Side-chain preferences of a nanobody designed against nucleoside diphosphate kinase

An exposed phenylalanine, set on a helix amid many charged residues, marked the site on nucleoside diphosphate kinase addressed here. All complex structures were predicted, and every effect on binding was judged from those computed models rather than measured.

Target sequence: MERTLVMIKPDGVERNLIGKIINIFEEKGLKVVAIKKLRLTKEQAKAFYIVHKDRPFYESLTDYISSGSVVAIVFEGENAIKKVREIMGATDPKDAEEGTIRKLFGLNKEKNTVHGSDSPESAKKEINFFFSESELIAAE

Starting nanobody: EVQLVESGGGLVQAGGSLGLSCSASGLIFSEYEMGWYRQAPGKQREFVARISTYGSTNYADTVKGRFTISRDNAKNTVYLQMNSLKPEDTAVYYCSSDDGYLETYWGQGTLVTVSS

Structure prediction before any mutation:
Amino acid sequence: MERTLVMIKPDGVERNLIGKIINIFEEKGLKVVAIKKLRLTKEQAKAFYIVHKDRPFYESLTDYISSGSVVAIVFEGENAIKKVREIMGATDPKDAEEGTIRKLFGLNKEKNTVHGSDSPESAKKEINFFFSESELIAAE
Amino acid sequence: EVQLVESGGGLVQAGGSLGLSCSASGLIFSEYEMGWYRQAPGKQREFVARISTYGSTNYADTVKGRFTISRDNAKNTVYLQMNSLKPEDTAVYYCSSDDGYLETYWGQGTLVTVSS
């Protein structure tokens, strides 16, 4: 069973989409292992997105992600990383597939509701960013 | 300036195969998620496949098992291998590049026609 990190971004939290988003993932067979609501500091946002440190959008992205509360969720399932990214849809909501989270709820490319890990390596780093081992309690 | 140039389109019989490529310039290719979309006459552009900077792939349900996306960062090129083609795959195919945040770039498209 594979684990991945989903983060509901400030635009999703502010609009009370937490429950709707979790339900969509659970209906597709993904299991919630851990969940945490928090407000990231700018420095924490910069650490989370460190892979983008040399990109021109880094400051704007990290300002945005620290601008309100987020919800971090560890999901588990077969091919969870790929499955989550299929359910999320394309980055720009205009281009997202019908039925995906970003098509249903995304406002624009910046405020696109959700983040999901893009690889096993990034999933491990991102999960450990938000959760300690004691917080990662498997269903069994 | 960023340019994406598709090639490999053409006429092919149903059941056949076709390989598309997209050459990118003016960007640091390894930092972009690459993708393919298609647009049939009178329809909205639809997602076909994407490949992350790590190499993780996603496909539309209508093409799973028939199409394969791949990338060669040394050549700044993304590919779409299309097998078992059907007439409904007829469309203009567009290459896309996405920085994961604000920038999306598109190619001009290459026409694929699948005859019955």

Residues were numbered sequentially along each chain, not by an antibody scheme. In the starting model, the binder's CDR3 lay against that phenylalanine, target F57, and against target K109. CDR1 met target R55, CDR2 reached target K82 and E86, and the framework covered target D95 and E97. Each step edited the parent sequence, meaning the best design up to that point.

Step 1. N58D edited CDR2, where the asparagine had hydrogen-bonded to the backbone of target K82 and packed against target E86. The model expected binding to fall sharply, and the edit was dropped. The variant could not be placed with confidence. Aspartate cannot donate the amide's hydrogen bond, and its negative charge was probably unwelcome beside target E86.

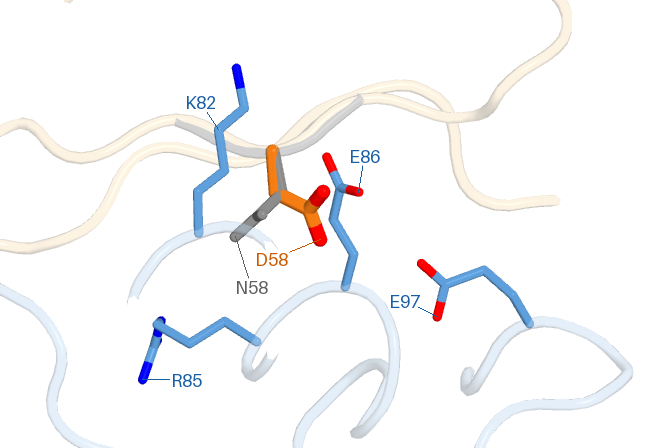
N58D laid onto the parent's pose, with the old side chain gray, the new one orange and target K82, R85, E86 and E97 blue. Each close-up shows one of several predicted models, with close polar atoms joined by dashes; the description keeps to bonds found in a majority of the models.

Step 2. Y101M replaced a CDR3 tyrosine that had packed against target F57, S60, L61 and E110 and hydrogen-bonded to the last three. The predicted verdict was a severely impaired binder, and the parent sequence was kept. No reliable complex emerged. A slender, flexible methionine may have been too poorly defined in shape to seat the loop.

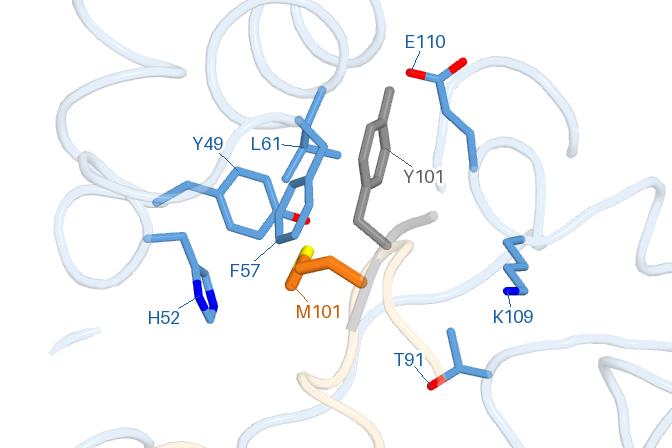
Y101M beside target H52, F57, L61 and E110.

Step 3. Y101I replaced the same tyrosine, again removing its ring and hydroxyl from the surface around target F57. The variant was predicted to bind more tightly and became the parent sequence. Isoleucine packed against target H52, F57 and L61. Binder D99 and L102 gained packing on target R55 and K109, respectively, and binder D98 exchanged its salt bridge to target K109 for a hydrogen bond to the target T91 backbone. Binder R50 and N58 lost their bonds to the target backbone. The tyrosine's hydrogen bonds thus appeared dispensable when a compact, branched side chain fitted this hydrophobic patch.

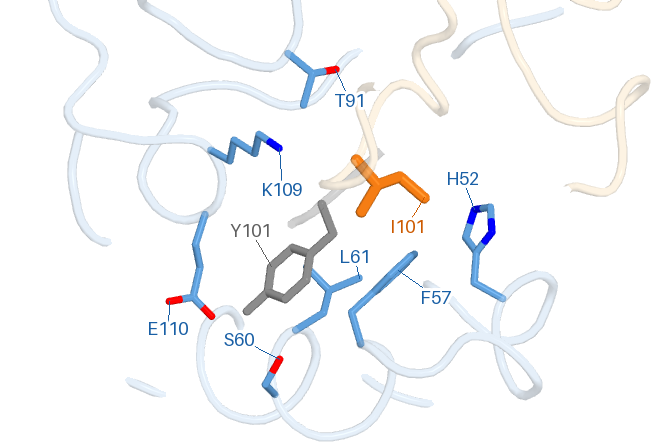
Y101I beside target H52, F57, S60 and L61.

Step 4. G100A added a methyl group to a CDR3 glycine that had only grazed target R85, T91 and R102. Modelled binding was, tentatively, reduced, and the edit was discarded. The binding geometry was left uncertain, so contacts could not explain the loss. A methyl group would, however, have offered these polar neighbors no bonding partner.

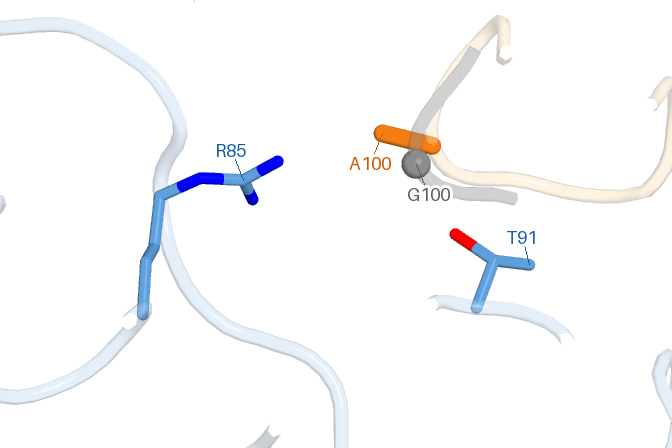
G100A beside target R85 and T91.

Step 5. Y32L and Y54A together removed two tyrosines. The first, in CDR1, had hydrogen-bonded to target R55, and the second, in CDR2, had rested on target D118, S119 and P120. For this pair, the model expected a steep fall in binding, and neither edit was retained. It found no dependable arrangement of the two proteins. Leucine lacks the hydroxyl and alanine lacks the ring's broad surface, so either loss, or both, could have been responsible.

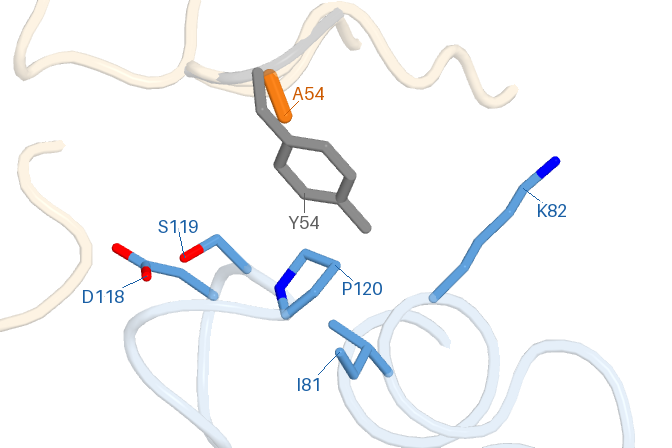
Y54A beside target D118, S119 and P120.

Step 6. S56G removed a CDR2 side chain that had made only slight contact with target K82. The prediction was an impaired binder, and the parent sequence stood. The model could not settle on a pose. So marginal a contact did not account for the result, although glycine may have made the loop too flexible.

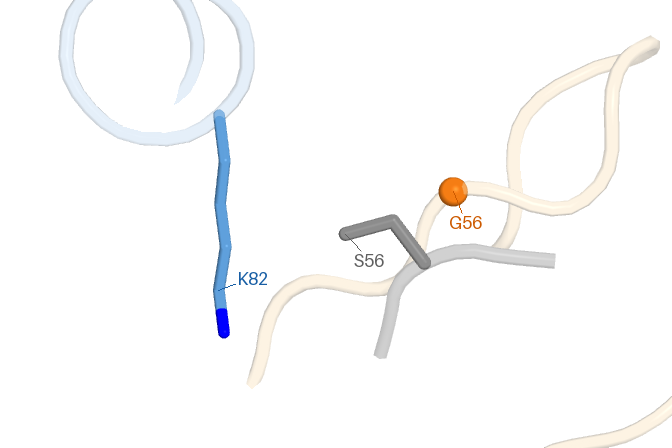
S56G beside target K82.

Step 7. S56H revisited that lightly engaged serine, together with L102T in CDR3, where leucine had packed against target F57, K109 and E110. Predicted binding was on par with the parent sequence, which was retained. Histidine packed on target K82, whereas threonine kept only target E110. The backbone at binder G100 and I101 gained hydrogen bonds to target R102 and N112, respectively, while binder D99 lost its packing on target R55 and binder T104 its bond to target K109. These gains and losses may have cancelled.

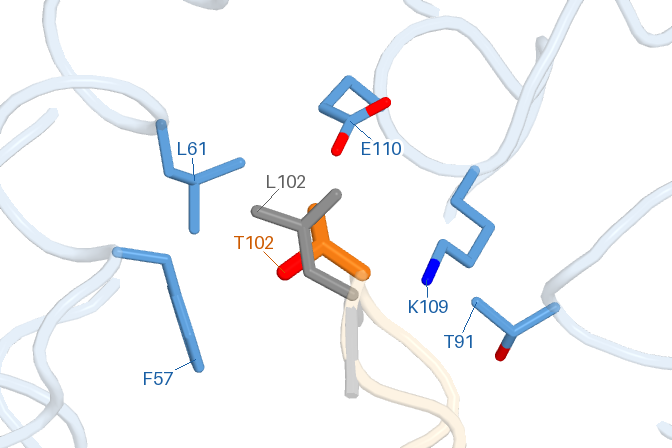
L102T beside target F57, K109 and E110.

Step 8. T57N and L102F were made together. The CDR2 threonine had bonded to target K82 through its own backbone, and the leucine had touched target F57, K109 and E110. Computed binding was essentially unchanged, and neither edit was carried forward. Asparagine preserved the backbone bond, and phenylalanine met the same neighbors as leucine. Binder Y32 gained packing on target R55, while binder T104 lost its bond to target K109. The larger ring apparently found little new surface to use.

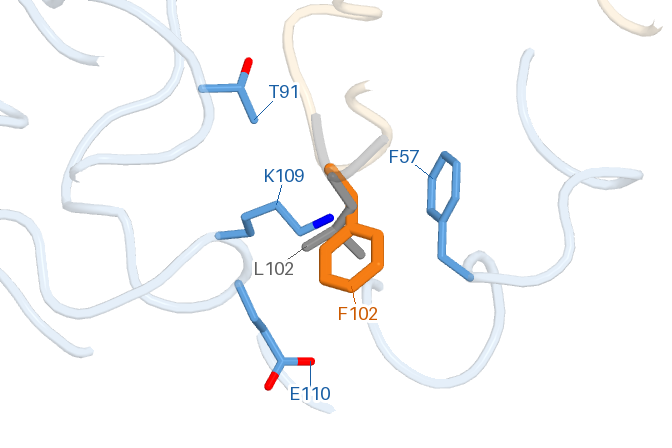
L102F beside target F57, K109 and E110.

Step 9. N58S shortened the CDR2 asparagine, which in this parent sequence packed on target K82 and E86 without a hydrogen bond. The model expected binding to rise, and the edit was adopted. Serine still packed on target E86 and now hydrogen-bonded to it. A small, neutral donor probably suited that carboxylate, consistent with the poor prediction for aspartate in step 1.

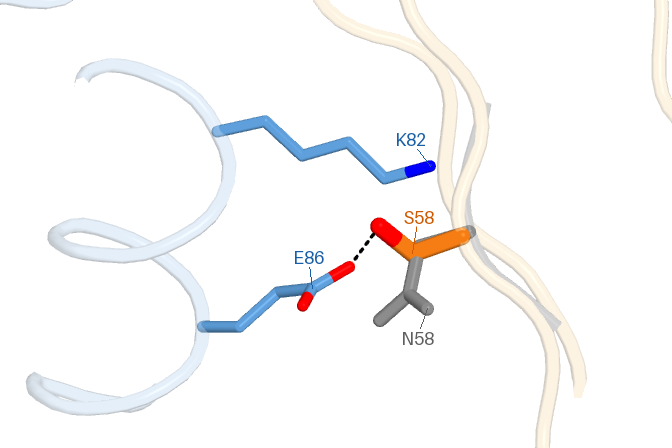
N58S beside target K82 and E86.

Step 10. T104I replaced a CDR3 threonine that had packed on target T91 and hydrogen-bonded to target K109. The computed verdict was an improved binder, which became the parent sequence. Isoleucine packed against target T91, D92 and K109, although binder D98 lost its bond to the target T91 backbone. The carbon portions of polar residues can form a useful packing surface, and covering more of it probably outweighed the lost hydrogen bonds.

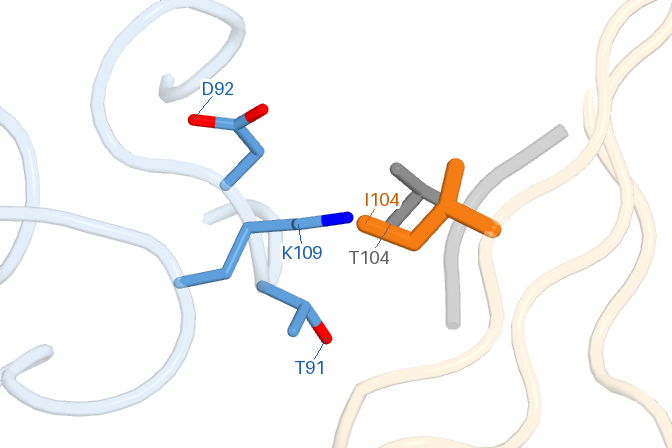
T104I beside target T91, D92 and K109.

Step 11. G100R placed a long, positive side chain where the CDR3 glycine had only brushed target T91. The variant was predicted to bind about as well as the parent sequence and was not adopted. Arginine formed a salt bridge with target D118 and packed on it, but also lay against the like-charged target R85. The position evidently had room, and attraction and repulsion may have offset one another.

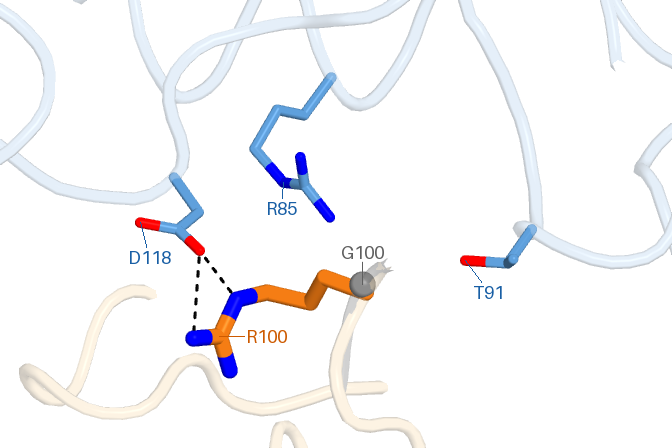
G100R beside target R85, T91 and D118.

Step 12. G100S and L102R edited both sides of binder I101, replacing the glycine near target T91 and the leucine on target F57, K109 and E110. Modelled binding improved, and both edits entered the parent sequence. Serine hydrogen-bonded to target R85 and R102 through its side chain, and to target T91 and R102 through its backbone. The binder's new arginine packed on target F57, L61 and E110 and bonded to target S60. Binder D98 and I101 also gained bonds to target T91, while the losses included a salt bridge from binder E33 to target R85. The richer hydrogen-bond network probably anchored CDR3, but neither edit could be credited alone.

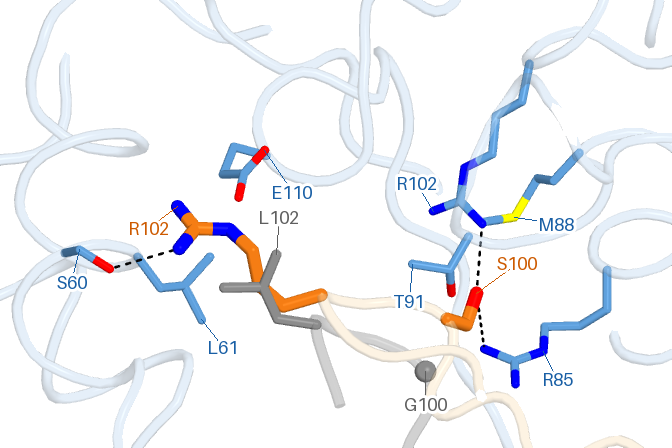
G100S and L102R beside target S60, L61, R85, T91, R102 and E110.

Step 13. E103M removed a CDR3 glutamate that had formed a salt bridge with target R55 and packed on target F57. The model expected binding to fall, and the glutamate was kept. Methionine retained the packing but could not pair with the arginine. Binder I101 lost its bond to target T91, and binder I104 and W106 lost interactions with target D95, although the bridge from binder E33 to target R85 returned. The charge pair had probably helped to position the loop.

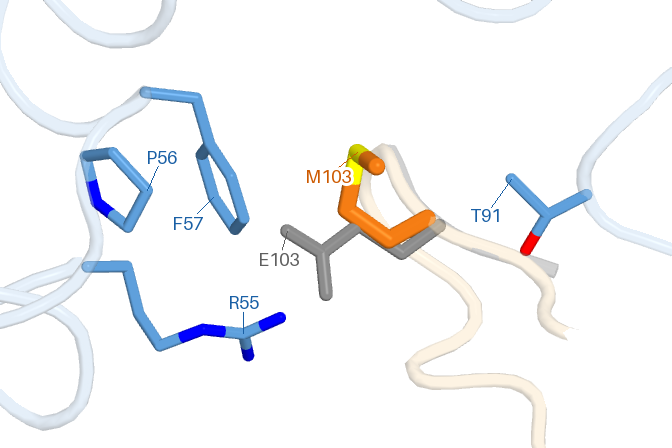
E103M beside target R55 and F57.

Step 14. E103Y put an aromatic ring in place of the same glutamate between target R55 and F57. The prediction was a greatly impaired binder, and the edit was set aside. Tyrosine also packed on target F57 without a salt bridge. The interactions with target D95 again suffered, and binder R102 came away from target L61. Both replacements suggested that packing could not substitute for negative charge here, and the bulkier ring may have disturbed the loop further.

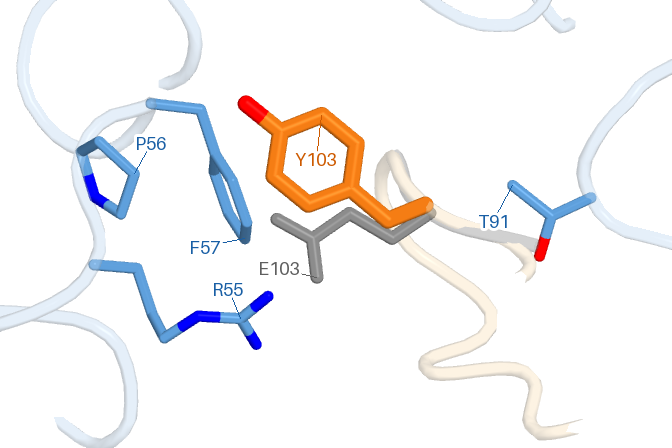
E103Y beside target R55 and F57.

Step 15. Y32E and S100R were combined. The CDR1 tyrosine had packed on and bonded to target R55, and the CDR3 serine had bonded to target R85, T91 and R102. The variant was predicted to bind far more loosely, and neither edit was kept. Glutamate scarcely reached target R55, despite its complementary charge. Arginine again paired with target D118 while crowding target R85, and the serine's bonds vanished, as did the backbone bonds from binder I101 to target T91 and N112. Unlike in step 11, arginine here displaced an established network, though its share of the loss could not be isolated.

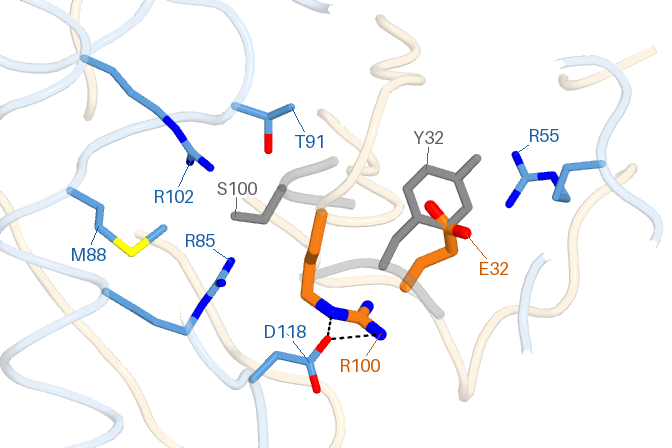
Y32E and S100R beside target R55, R85, T91, R102 and D118.

Step 16. R102Y replaced the binder's CDR3 arginine, which had packed on target F57, L61 and E110 and bonded to target S60. Computed binding was greatly reduced, and the arginine stayed. Tyrosine kept only target F57 and E110, much like leucine and phenylalanine earlier. Arginine's flexible reach to target S60 and L61, and perhaps its charge near target E110, appeared valuable in this version of the loop.

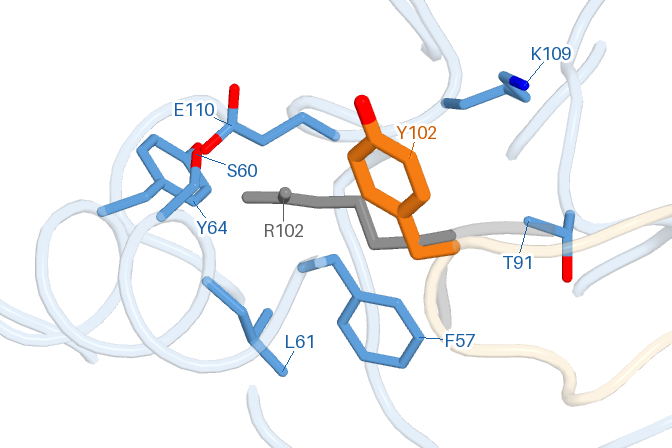
R102Y beside target F57, S60, L61 and E110.

Step 17. R50Y removed a CDR2 arginine that had formed a salt bridge with target E97. The model expected binding to drop sharply, and the parent sequence was unchanged. No trustworthy pose was obtained. Loss of the charge pair was a plausible cause, though a poorly accommodated ring could also have contributed.

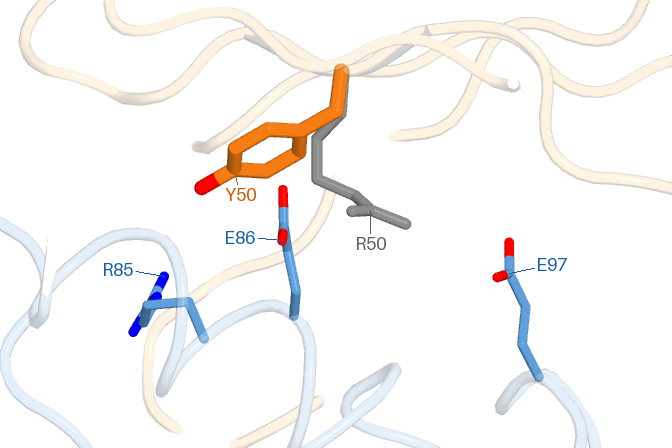
R50Y laid onto the parent's pose, beside target R85, E86 and E97.

Step 18. I104G removed the CDR3 isoleucine side chain, which by then packed on target D95. The predicted verdict was a much weaker binder, and the edit was not retained. Glycine made only glancing contact with target K109. Binder I101 lost its bond to target N112, and binder R102 left target L61, though it gained a salt bridge with target E110. Together with step 10, this suggested that branched bulk here both covered the target and steadied the loop.

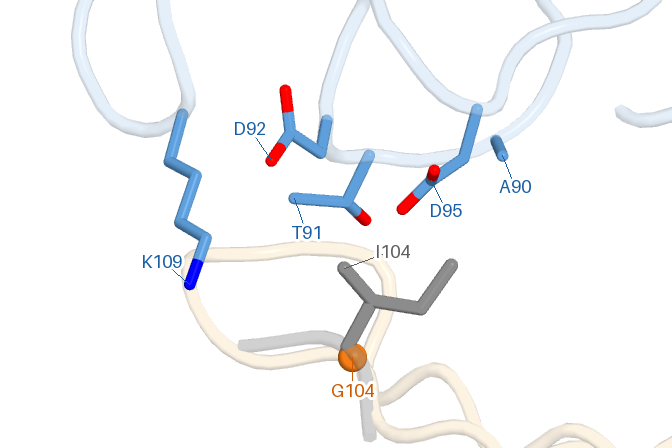
I104G beside target T91, D92, D95 and K109.

The best design overall was that of step 12, carrying N58S, G100S, Y101I, L102R and T104I. It was predicted to bind far better than the starting nanobody, with a confidently modelled interface.

Final nanobody: EVQLVESGGGLVQAGGSLGLSCSASGLIFSEYEMGWYRQAPGKQREFVARISTYGSTSYADTVKGRFTISRDNAKNTVYLQMNSLKPEDTAVYYCSSDDSIREIYWGQGTLVTVSS

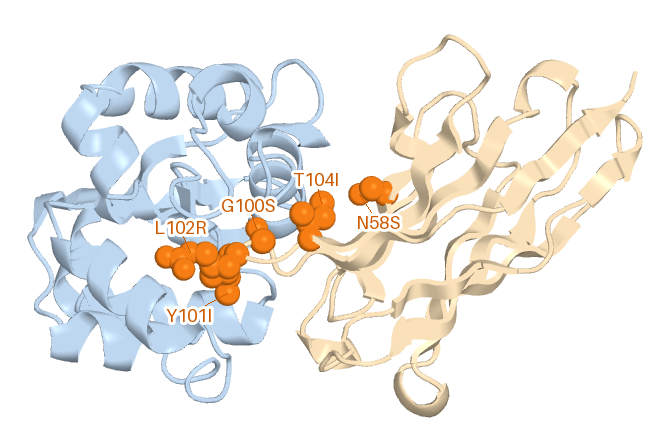
The whole final complex, with the target pale blue, the binder pale orange and side chains that differ from the start as orange spheres.

The predictions favored a binder whose CDR3 combined compact packing with well-placed polar groups. Binder position 101 preferred branched isoleucine against target H52, F57 and L61, and position 104 preferred isoleucine along the target loop from T91 to D95. A small hydroxyl at position 100, bonding to target R85 and R102, was favored jointly with arginine at 102, reaching target S60 and L61. Position 103 called for an acid facing target R55. In CDR2, the models favored a positive charge at 50 opposite target E97 and a small neutral donor at 58 for target E86. Binder Y32 and Y54 were best left in place, though each was edited only in combination. The predictions argued against an acid at 58, methionine at 101, alanine at 100, glycine at 56 or 104, and replacing the charged side chains at 50, 102 or 103 with tyrosine.